Computed effects of mutations in a nanobody directed at a MoaD/ThiS family protein

The target was a MoaD/ThiS family protein from Geobacteraceae, and the sequence used may be one domain of it. Proteins of this family are small sulfur carriers with a ubiquitin-like fold. The target sequence was: MAVGNSNMQITVKLYGSLCIGRFNSALCEYPDHCTVLTIVKSLGIPSEYLIRLRNGSHVQFDEVVQDGDTISLLPMLDGG

The binder was a nanobody (VHH) of 122 residues, and the starting design was: QVQLVESGGGLVQAGGSLRLSCAASGLDFSHYVPGWFRQAPGKEREFVAAITSDGVTMYADSVKGRFTISRDNSKNTQYLQMNSLKPEDTAVYYCAAGRGLNFSFRNREVYWGQGTQVTVSS

The two are predicted to dock like this:
């Protein structure tokens, strides 16, 4: 922990089965320059069949997030 | 045998503060994700806060800016500092430890404390 380091506050929203045992929405503190993949790994969510939105727009796992972003994670439904 | 023991709950006036502690035995918090949940009468248990092994902190929207989760691995203990308490924070608070950020009842690698009552009066 160092004085003056930038941390980002990211709102993470989880939908469907992803919120079970976790949360629907949370404010998370991540270091600067983290990616969507960093967030997904921190939540222990498998990356297969995962829809990723940054501020409402679809993004790839390597998308770098910015302070104040909302990252939404949704399971890809197979039907049934 | 794994035990999580909460302490620090009680009755407090609105605007006040409490610090909850959760001491673990039979597991090493450095290998687990510590978390806090709460349950008010007639409501489902809801997420409050967690801190990952990489140090990422997460807070429910209802408590952001007022609560701070921390841990002290040398004491095998996690903490929840609760400031600016409101009557809607009244609940039983449960300490949890999971292998990942998945505290569902179906996950057999999750441990829970017995809970501690927090009551916030107006």
């Amino acid at each position: 922990m160092a004085v003056g380091n930038s941390n980002m506050q990211i709102t993470v929203k989880l939908y469907g089965s992803l919120c079970i045992g976790r949360f629907n929405s949370a404010l998370c503190e991540y270091p600067d320059h983290c990616t969507v993949l960093t967030i997904v790994k921190s939540l222990g969510i498998p990356s297969e069949y995962l829809i990723r939105l940054r501020n409402g727009s679809h993004v790839q796992f390597d998308e770098v997030v910015q302070d104040g972003d909302t990252i939404s994670l949704l399971p890809m439904l197979d039907g049934g | 045998q794994v035990q999580l023991v909460e302490s620090g709950g009680g009755l407090v006036q609105a605007g006040g503060s409490l610090r909850l502690s959760c001491a673990a035995s039979g597991l090493d918090f450095s290998h687990y994700v510590p978390g806090w949940f709460r349950q008010a009468p007639g409501k489902e248990r809801e997420f409050v806060a967690a801190i990952t092994s990489d140090g990422v902190t997460m807070y429910a929207d209802s408590v952001k800016g007022r609560f701070t989760i921390s841990r002290d691995n040398s004491k095998n203990t996690q903490y929840l500092q609760m400031n600016s308490l409101k009557p809607e924070d009244t609940a039983v608070y449960y300490c949890a430890a999971g292998r990942g950020l998945n505290f569902s009842f179906r996950n057999r690698e999750v441990y829970w404390g017995q809970g501690t009552q927090v009551t916030v009066s107006s």

All structures and outcomes described here were computed by modelling, and none has been confirmed by experiment. Residues are numbered sequentially along each chain as shown, not by an antibody numbering scheme. Each mutant was built from the best design found up to that point, called the reference, and a mutation was carried forward only when the mutant replaced it.

In the starting model, the nanobody sat against a site made of a target loop (I20 to F23), the strand residues S25 to Y30, and S42 and L43 in a helix. Its CDR2 lay along the strand: T57 and Y59 of the binder formed backbone-to-backbone H-bonds with target E29 and L27, V56 rested against Y30, and M58 reached F23, C28 and L43. CDR3 covered the loop and the helix. There, binder L101 made a backbone H-bond to R22 and packed against F23 and L43, N102 touched R22, and the backbone of F103 was H-bonded to that of G21. Three framework residues of the binder completed the interface: F47 against R22 and F23, D61 with an H-bond to S25, and K64 against L27.

The first mutant carried V56→I in CDR2. It was a better predicted binder than the starting design and became the new reference. Valine had packed against the aromatic ring of target Y30, and isoleucine kept that same contact. The set of neighbors did not change, so the gain probably came from the slightly larger hydrophobic side chain filling the same place more fully.

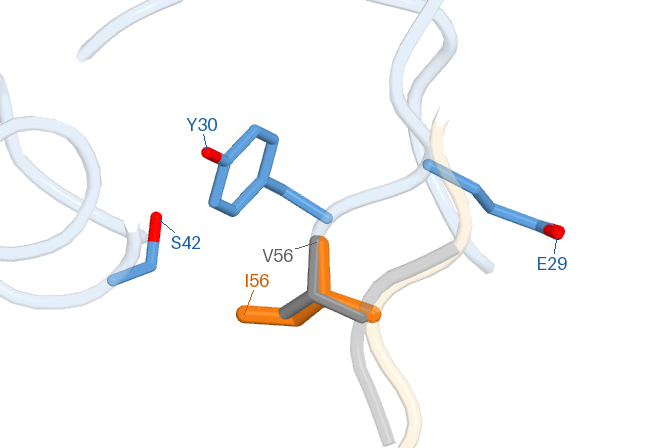
Close-up of V56→I, with the old side chain in gray, the new one in orange and target residues E29, Y30 and S42 in blue. Throughout, dashed lines are the polar contacts of just the one model drawn; the text goes by what most predictions agree on, which may be fewer bonds.

The next mutant combined T57→V in CDR2 with N102→S in CDR3, and it was a poorer predicted binder than the reference, which stayed in place. At position 57 the backbone H-bond with target E29 survived, and the valine side chain now also lay against E29. At position 102, asparagine had packed against R22, whereas the smaller serine made only marginal contact with I20, G21 and R22. A hydrophobic side chain beside an acidic residue is a poor match in polarity, and this may have contributed, but the two mutations were made together and their shares cannot be separated here.

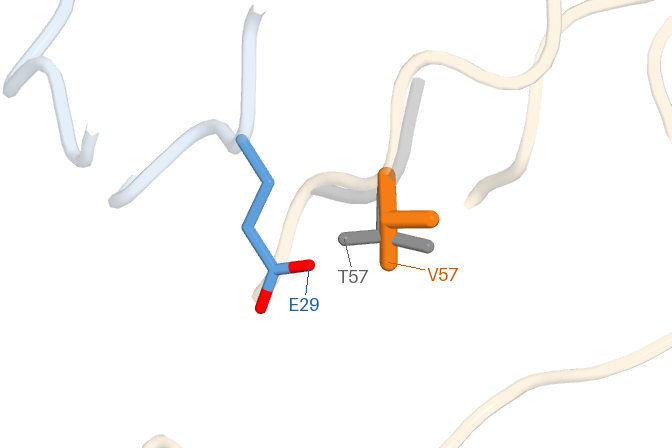
Close-up of T57→V beside target residue E29.

F103→H was then introduced in CDR3. This mutant was a far poorer predicted binder, and the reference was kept. F103 had formed a backbone-to-backbone H-bond with target G21; with histidine there, the model no longer placed the nanobody with any confidence, so no new contacts can be described. The one contact seen before came from the backbone, which does not explain why the side chain mattered so much. Histidine is smaller and more polar than phenylalanine, and that change may have unsettled the loop.

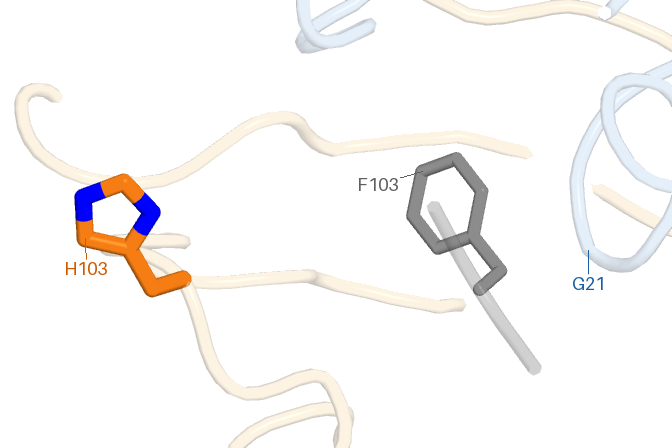
Close-up of F103→H, with the mutant laid onto the earlier design's pose and target residue G21 drawn.

T57→I placed a different side chain at the CDR2 position facing target E29. It gave a poorer predicted binder, and the reference did not change. The backbone H-bond with E29 was again retained, and the isoleucine side chain packed against the same glutamate. This mutation stood alone, so the loss belonged to position 57 itself. The added contact brought no benefit, plausibly because a greasy side chain gains little from a charged neighbor.

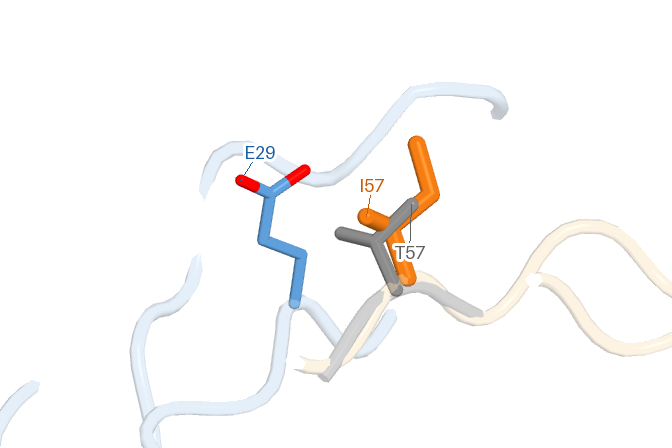
Close-up of T57→I beside target residue E29.

Two CDR3 residues were changed together in the next mutant, L101→I and F103→I. The result was a far poorer predicted binder, and the reference stood. Before the change, L101 made a backbone H-bond to target R22 and packed against L43, while F103 held its backbone H-bond with G21. Afterward the model gave no trustworthy placement for either residue. Isoleucine is hydrophobic, as both original residues are, so a loss of hydrophobic character cannot be the explanation. Contacts do not show which of the two substitutions did the harm.

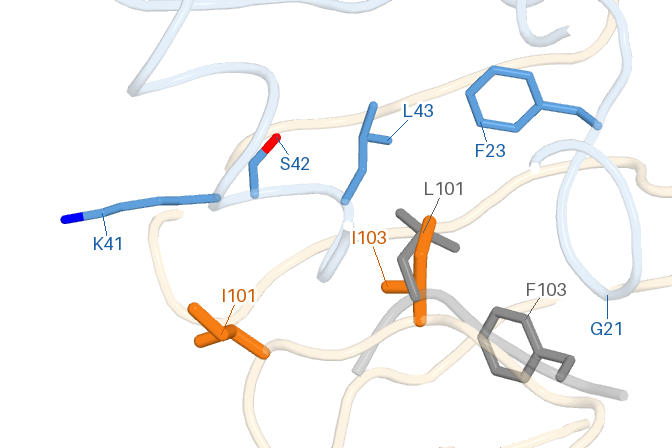
Close-up of L101→I and F103→I, with the mutant laid onto the earlier design's pose and target residues G21, F23, K41, S42 and L43 drawn.

T57→K put a long, positively charged side chain at the same CDR2 position. This mutant was a better predicted binder and became the new reference, now carrying V56→I and T57→K. The backbone H-bond with target E29 was unchanged, and the model showed no additional contact from the lysine side chain. The gain is therefore not explained by a visible contact, though lysine's positive charge near the negative charge of E29 offers a reasonable inference, and one consistent with the weaker showing of the hydrophobic side chains there.

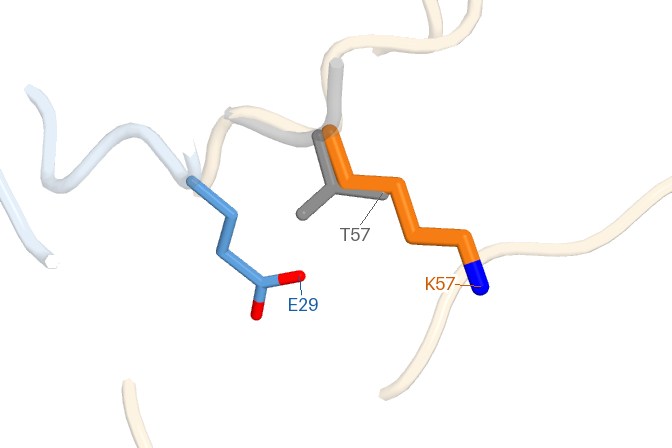
Close-up of T57→K beside target residue E29.

The following mutant paired I56→V, which restored the original CDR2 residue, with L101→W in CDR3. It was a poorer predicted binder than the reference, which was retained. Valine still packed against target Y30. Tryptophan kept the backbone H-bond to R22, packed against R22, F23 and L43, and added a side-chain H-bond to the backbone of S42. The mutant thus scored lower despite a longer list of contacts. Part of the loss may have come from giving up isoleucine at position 56, since the opposite change had helped earlier, but the bulk of tryptophan may also have carried a cost.

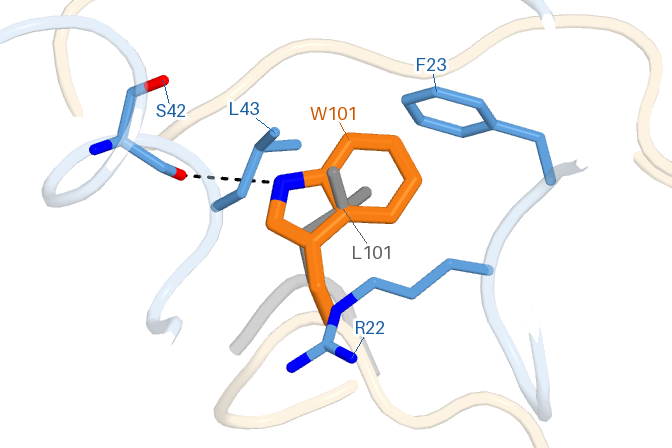
Close-up of L101→W, with target residues R22, F23, S42 and L43 drawn.

L101→S and S104→Y, both in CDR3, were made together. This mutant was a far poorer predicted binder, and the reference remained. L101 had supplied a backbone H-bond to target R22 and packing against L43, and serine at that position held no steady contact at all. Y104 packed against G21 and R22, where serine had made only slight contact with I20 and G21. N102 moved onto S42, L43 and G44, but the backbone H-bond between F103 and G21 disappeared. Serine is small and polar, so it probably could not replace leucine's hydrophobic contact, although this mutant alone does not separate the two mutations.

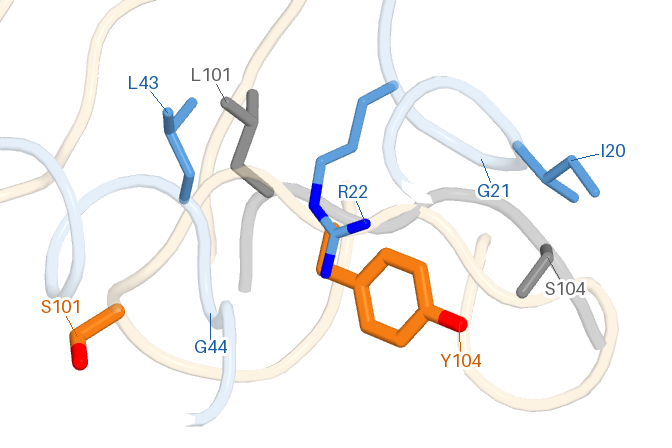
Close-up of S104→Y and L101→S, with the old binder laid onto the new pose and target residues I20, G21, R22, L43 and G44 drawn.

S104→Q was tested by itself in CDR3. As a predicted binder it was about equal to the reference, which was therefore kept. The serine had brushed against target I20 and G21, and the longer glutamine packed against I20. That extra contact made no appreciable difference, perhaps because a polar side chain gains little against a hydrophobic one.

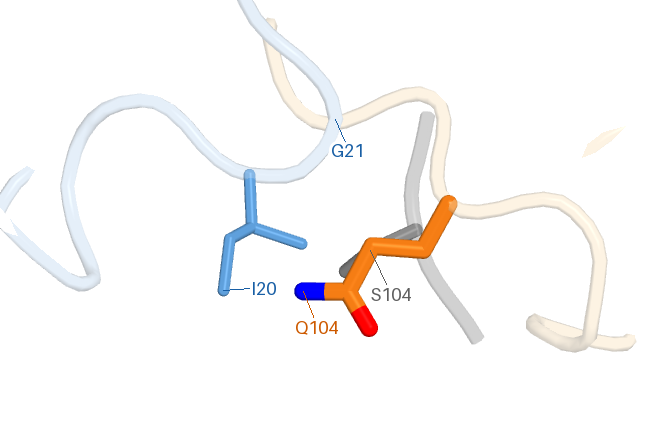
Close-up of S104→Q beside target residues I20 and G21.

M58→I in CDR2 was combined with S104→Y in CDR3. The mutant was a poorer predicted binder, and the reference was unchanged. Methionine had packed against target F23, C28 and L43; isoleucine still met F23 and C28 but lost L43. Y104, meanwhile, packed against I20. Isoleucine is shorter than methionine, which probably accounts for the lost contact with L43, but the pairing leaves open how much of the outcome followed from it.

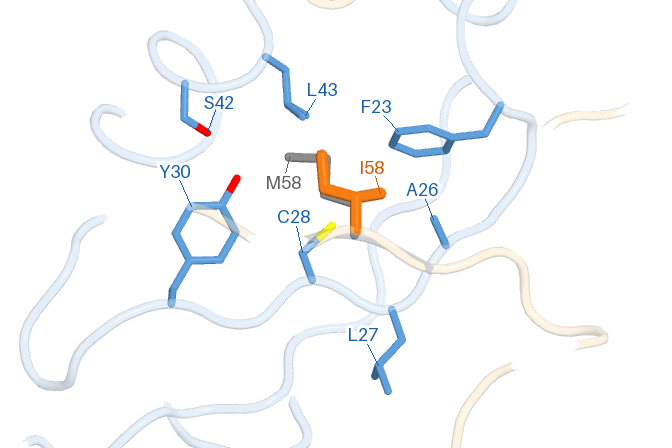
Close-up of M58→I, with target residues F23, A26, L27, C28, Y30, S42 and L43 drawn.

R106→L changed a CDR3 residue lying away from the target. The mutant was about equal to the reference as a predicted binder, and the reference was kept. Neither arginine nor leucine made steady contact with the target, which fits the absence of a clear effect.

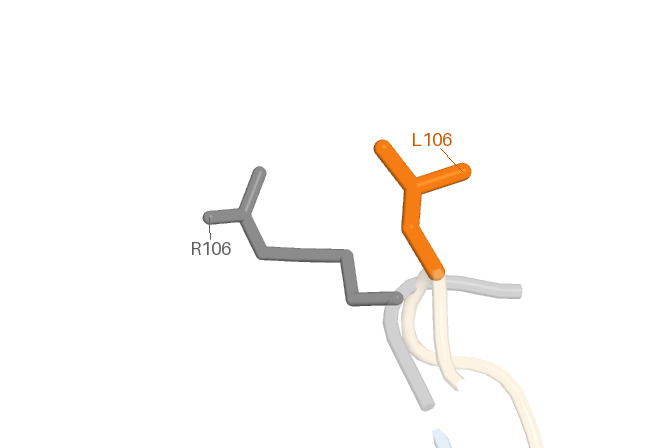
Close-up of R106→L, where no target residue is close enough to be drawn.

Y59→W enlarged an aromatic side chain in CDR2. It was a poorer predicted binder, and the reference stayed as it was. The backbone H-bond with target L27 persisted, and tryptophan packed against L27 and E29. At the same time, the neighboring framework residue D61 lost both its H-bond to S25 and its packing there. The larger side chain may have disturbed D61, so that new contacts were gained at the expense of a polar one.

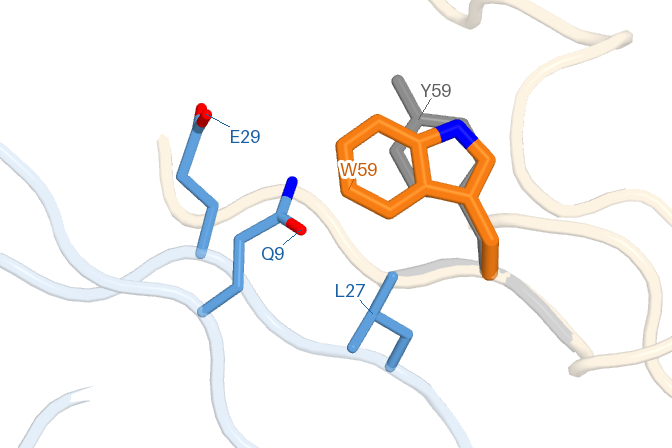
Close-up of Y59→W, with target residues Q9, L27 and E29 drawn.

P34→L in CDR1 was made together with R106→L in CDR3. This mutant was a better predicted binder and became the new reference, with V56→I, T57→K, P34→L and R106→L all present. Neither changed position touched the target before or after. The only gain at the interface was that L101 now also packed against target R22. Because R106→L alone had been neutral against the same reference, the improvement depended on P34→L, either by itself or in combination. The contacts do not say how, and an indirect effect on the shape of the binder is only a possibility.

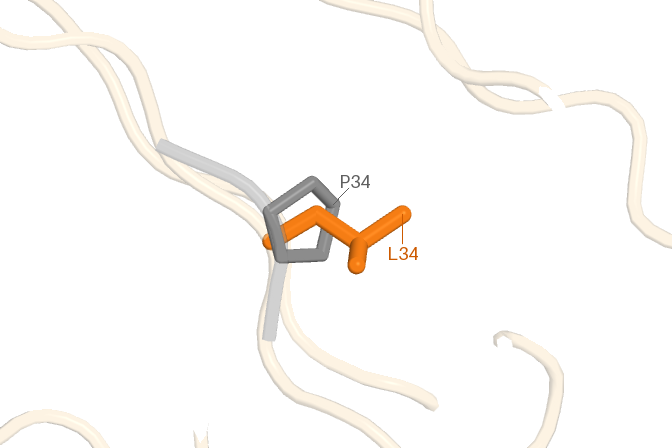
Close-up of P34→L, where no target residue is close enough to be drawn.

L101→Q replaced the CDR3 leucine with a longer polar residue. The mutant was a far poorer predicted binder, so the reference was retained. Leucine had made the backbone H-bond to target R22 and packed against R22, F23 and L43, whereas glutamine only grazed S42. The whole pose shifted: the backbone of F103 exchanged its H-bond with G21 for one with S42, its side chain moved onto L43, and F105 took up a backbone H-bond with G21. A polar side chain was probably a poor substitute beside F23 and L43, and the replacement contacts did not compensate.

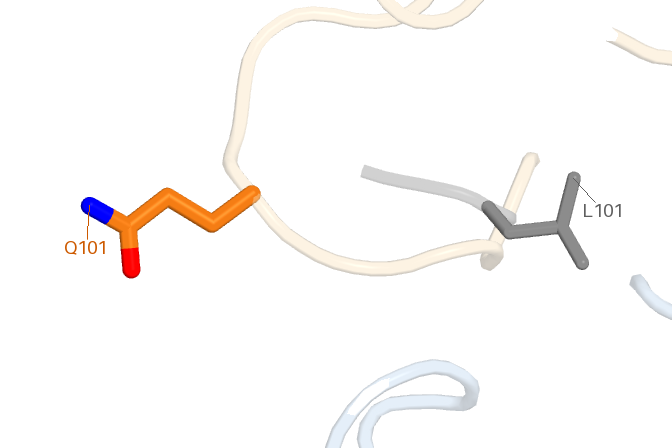
Close-up of L101→Q, with the old binder laid onto the new pose and no target residue close enough to be drawn.

Y59→P affected the CDR2 residue whose backbone was H-bonded to that of target L27. It gave a far poorer predicted binder, and the reference held. The model no longer offered a confident placement, so the fate of that H-bond cannot be followed. Proline's ring restricts the backbone, which probably made it ill suited to a position that worked through its backbone.

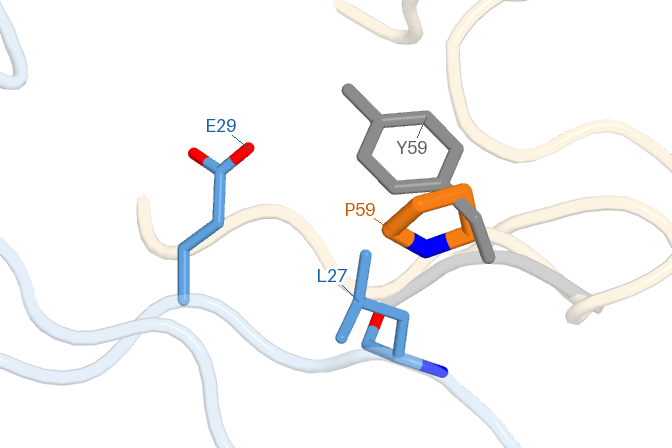
Close-up of Y59→P, with the mutant laid onto the earlier design's pose and target residues L27 and E29 drawn.

T52→Y brought a large aromatic side chain into CDR2 near the target helix. This mutant was a far poorer predicted binder, and the reference was not replaced. Threonine had made only light contact with target S42; tyrosine packed against S42 and formed a side-chain H-bond to its backbone. K57 also came to rest against E29, but L101 lost its packing against R22. The new local contacts did not translate into a better prediction, and the size of tyrosine may have strained the surrounding fit.

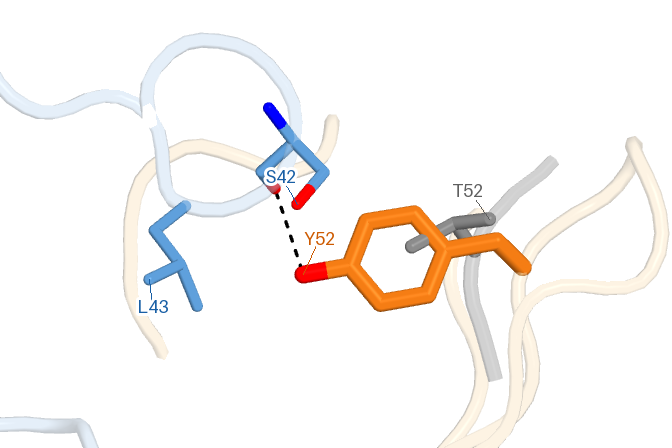
Close-up of T52→Y beside target residues S42 and L43.

L101→S was then examined without a second mutation. It was a far poorer predicted binder, and the reference was kept. The leucine's backbone H-bond to target R22 and its packing against R22, F23 and L43 were all lost, and serine found no steady contact. The pose shifted, F103 lost its backbone H-bond with G21, and new contacts from N102 to S42 and G44 and from K57 to E29 did not make up the difference. The substitution alone was thus enough for a large predicted loss, consistent with the need for a hydrophobic side chain here.

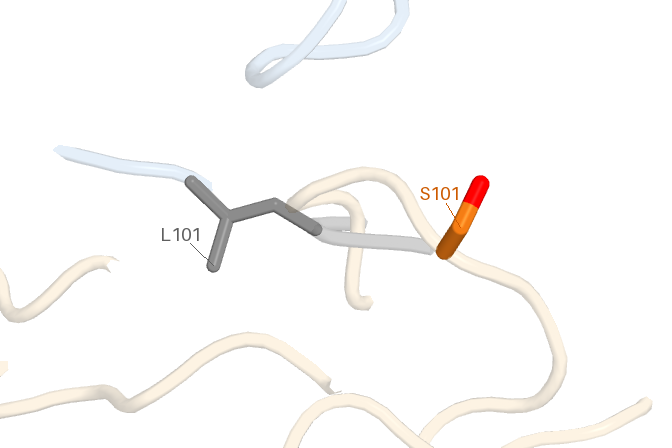
Close-up of L101→S, with the old binder laid onto the new pose and no target residue close enough to be drawn.

S104→Y was likewise taken alone. The mutant was about equal to the reference as a predicted binder and did not replace it. Serine's slight contact with target I20 and G21 became packing of the tyrosine against I20, with no clear benefit. This suggests that the losses seen when S104→Y accompanied L101→S or M58→I came mainly from those partners, although the reference had changed in the meantime.

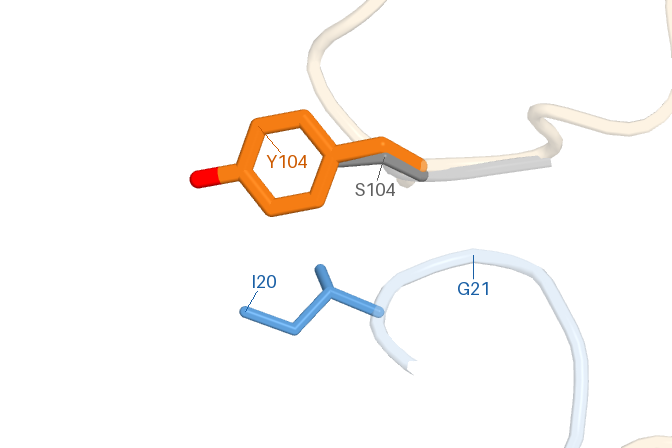
Close-up of S104→Y beside target residues I20 and G21.

The best design overall was the reference carrying V56→I, T57→K, P34→L and R106→L, with the sequence: QVQLVESGGGLVQAGGSLRLSCAASGLDFSHYVLGWFRQAPGKEREFVAAITSDGIKMYADSVKGRFTISRDNSKNTQYLQMNSLKPEDTAVYYCAAGRGLNFSFLNREVYWGQGTQVTVSS

It was a far better predicted binder than the starting design, and its interface was modelled with confidence. I56 packed against target Y30, K57 and Y59 kept their backbone H-bonds with E29 and L27, and M58 met C28 and L43. L101 combined its backbone H-bond to R22 with packing against R22, F23 and L43, and F103 remained H-bonded to G21 through its backbone. F47, D61 and K64 held their original places.

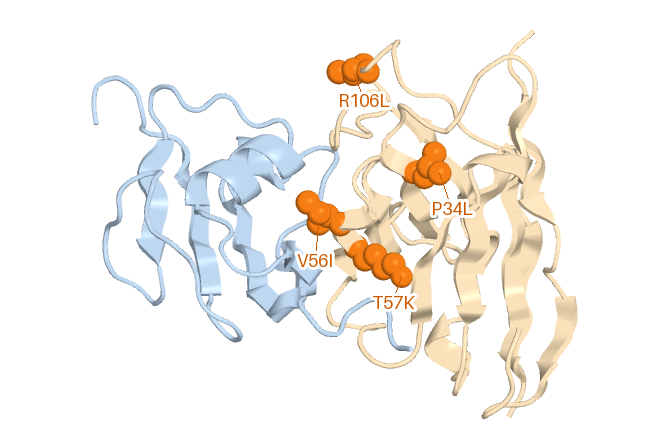
The whole final complex, with the target in pale blue, the binder in pale orange and the side chains that differ from the start shown as orange spheres.

Taken together, the predictions favored a binder that keeps its backbone H-bonds along target residues E29 and L27 and at the G21 to R22 loop, and fills the space between them with well-sized hydrophobic side chains. Position 101 was the most consistent anchor. It favored leucine against F23 and L43, and small or polar replacements should be avoided there; isoleucine and tryptophan also did worse, but only alongside other mutations. F103 was best left as phenylalanine, since histidine was strongly disfavored, even though the contacts do not show why. Position 59 favored tyrosine over both the bulkier tryptophan and the rigid proline.

At position 56, isoleucine suited Y30 better than valine did. Position 57, beside the acidic E29, favored lysine; isoleucine did worse there, as did valine in a paired test. Methionine at 58 seemed worth keeping for its reach to L43, though its replacement was never tested alone. Position 52 should not be filled with a bulky tyrosine. Positions 104 and 106 tolerated the changes tried and offered little to gain, while P34→L helped only in company with R106→L and through no visible contact. F47, D61 and K64 were never varied, so their importance rests on their modelled contacts alone. A broader lesson is that extra contacts were not a reliable sign of a better design: several mutants gained them and were still poorer predicted binders.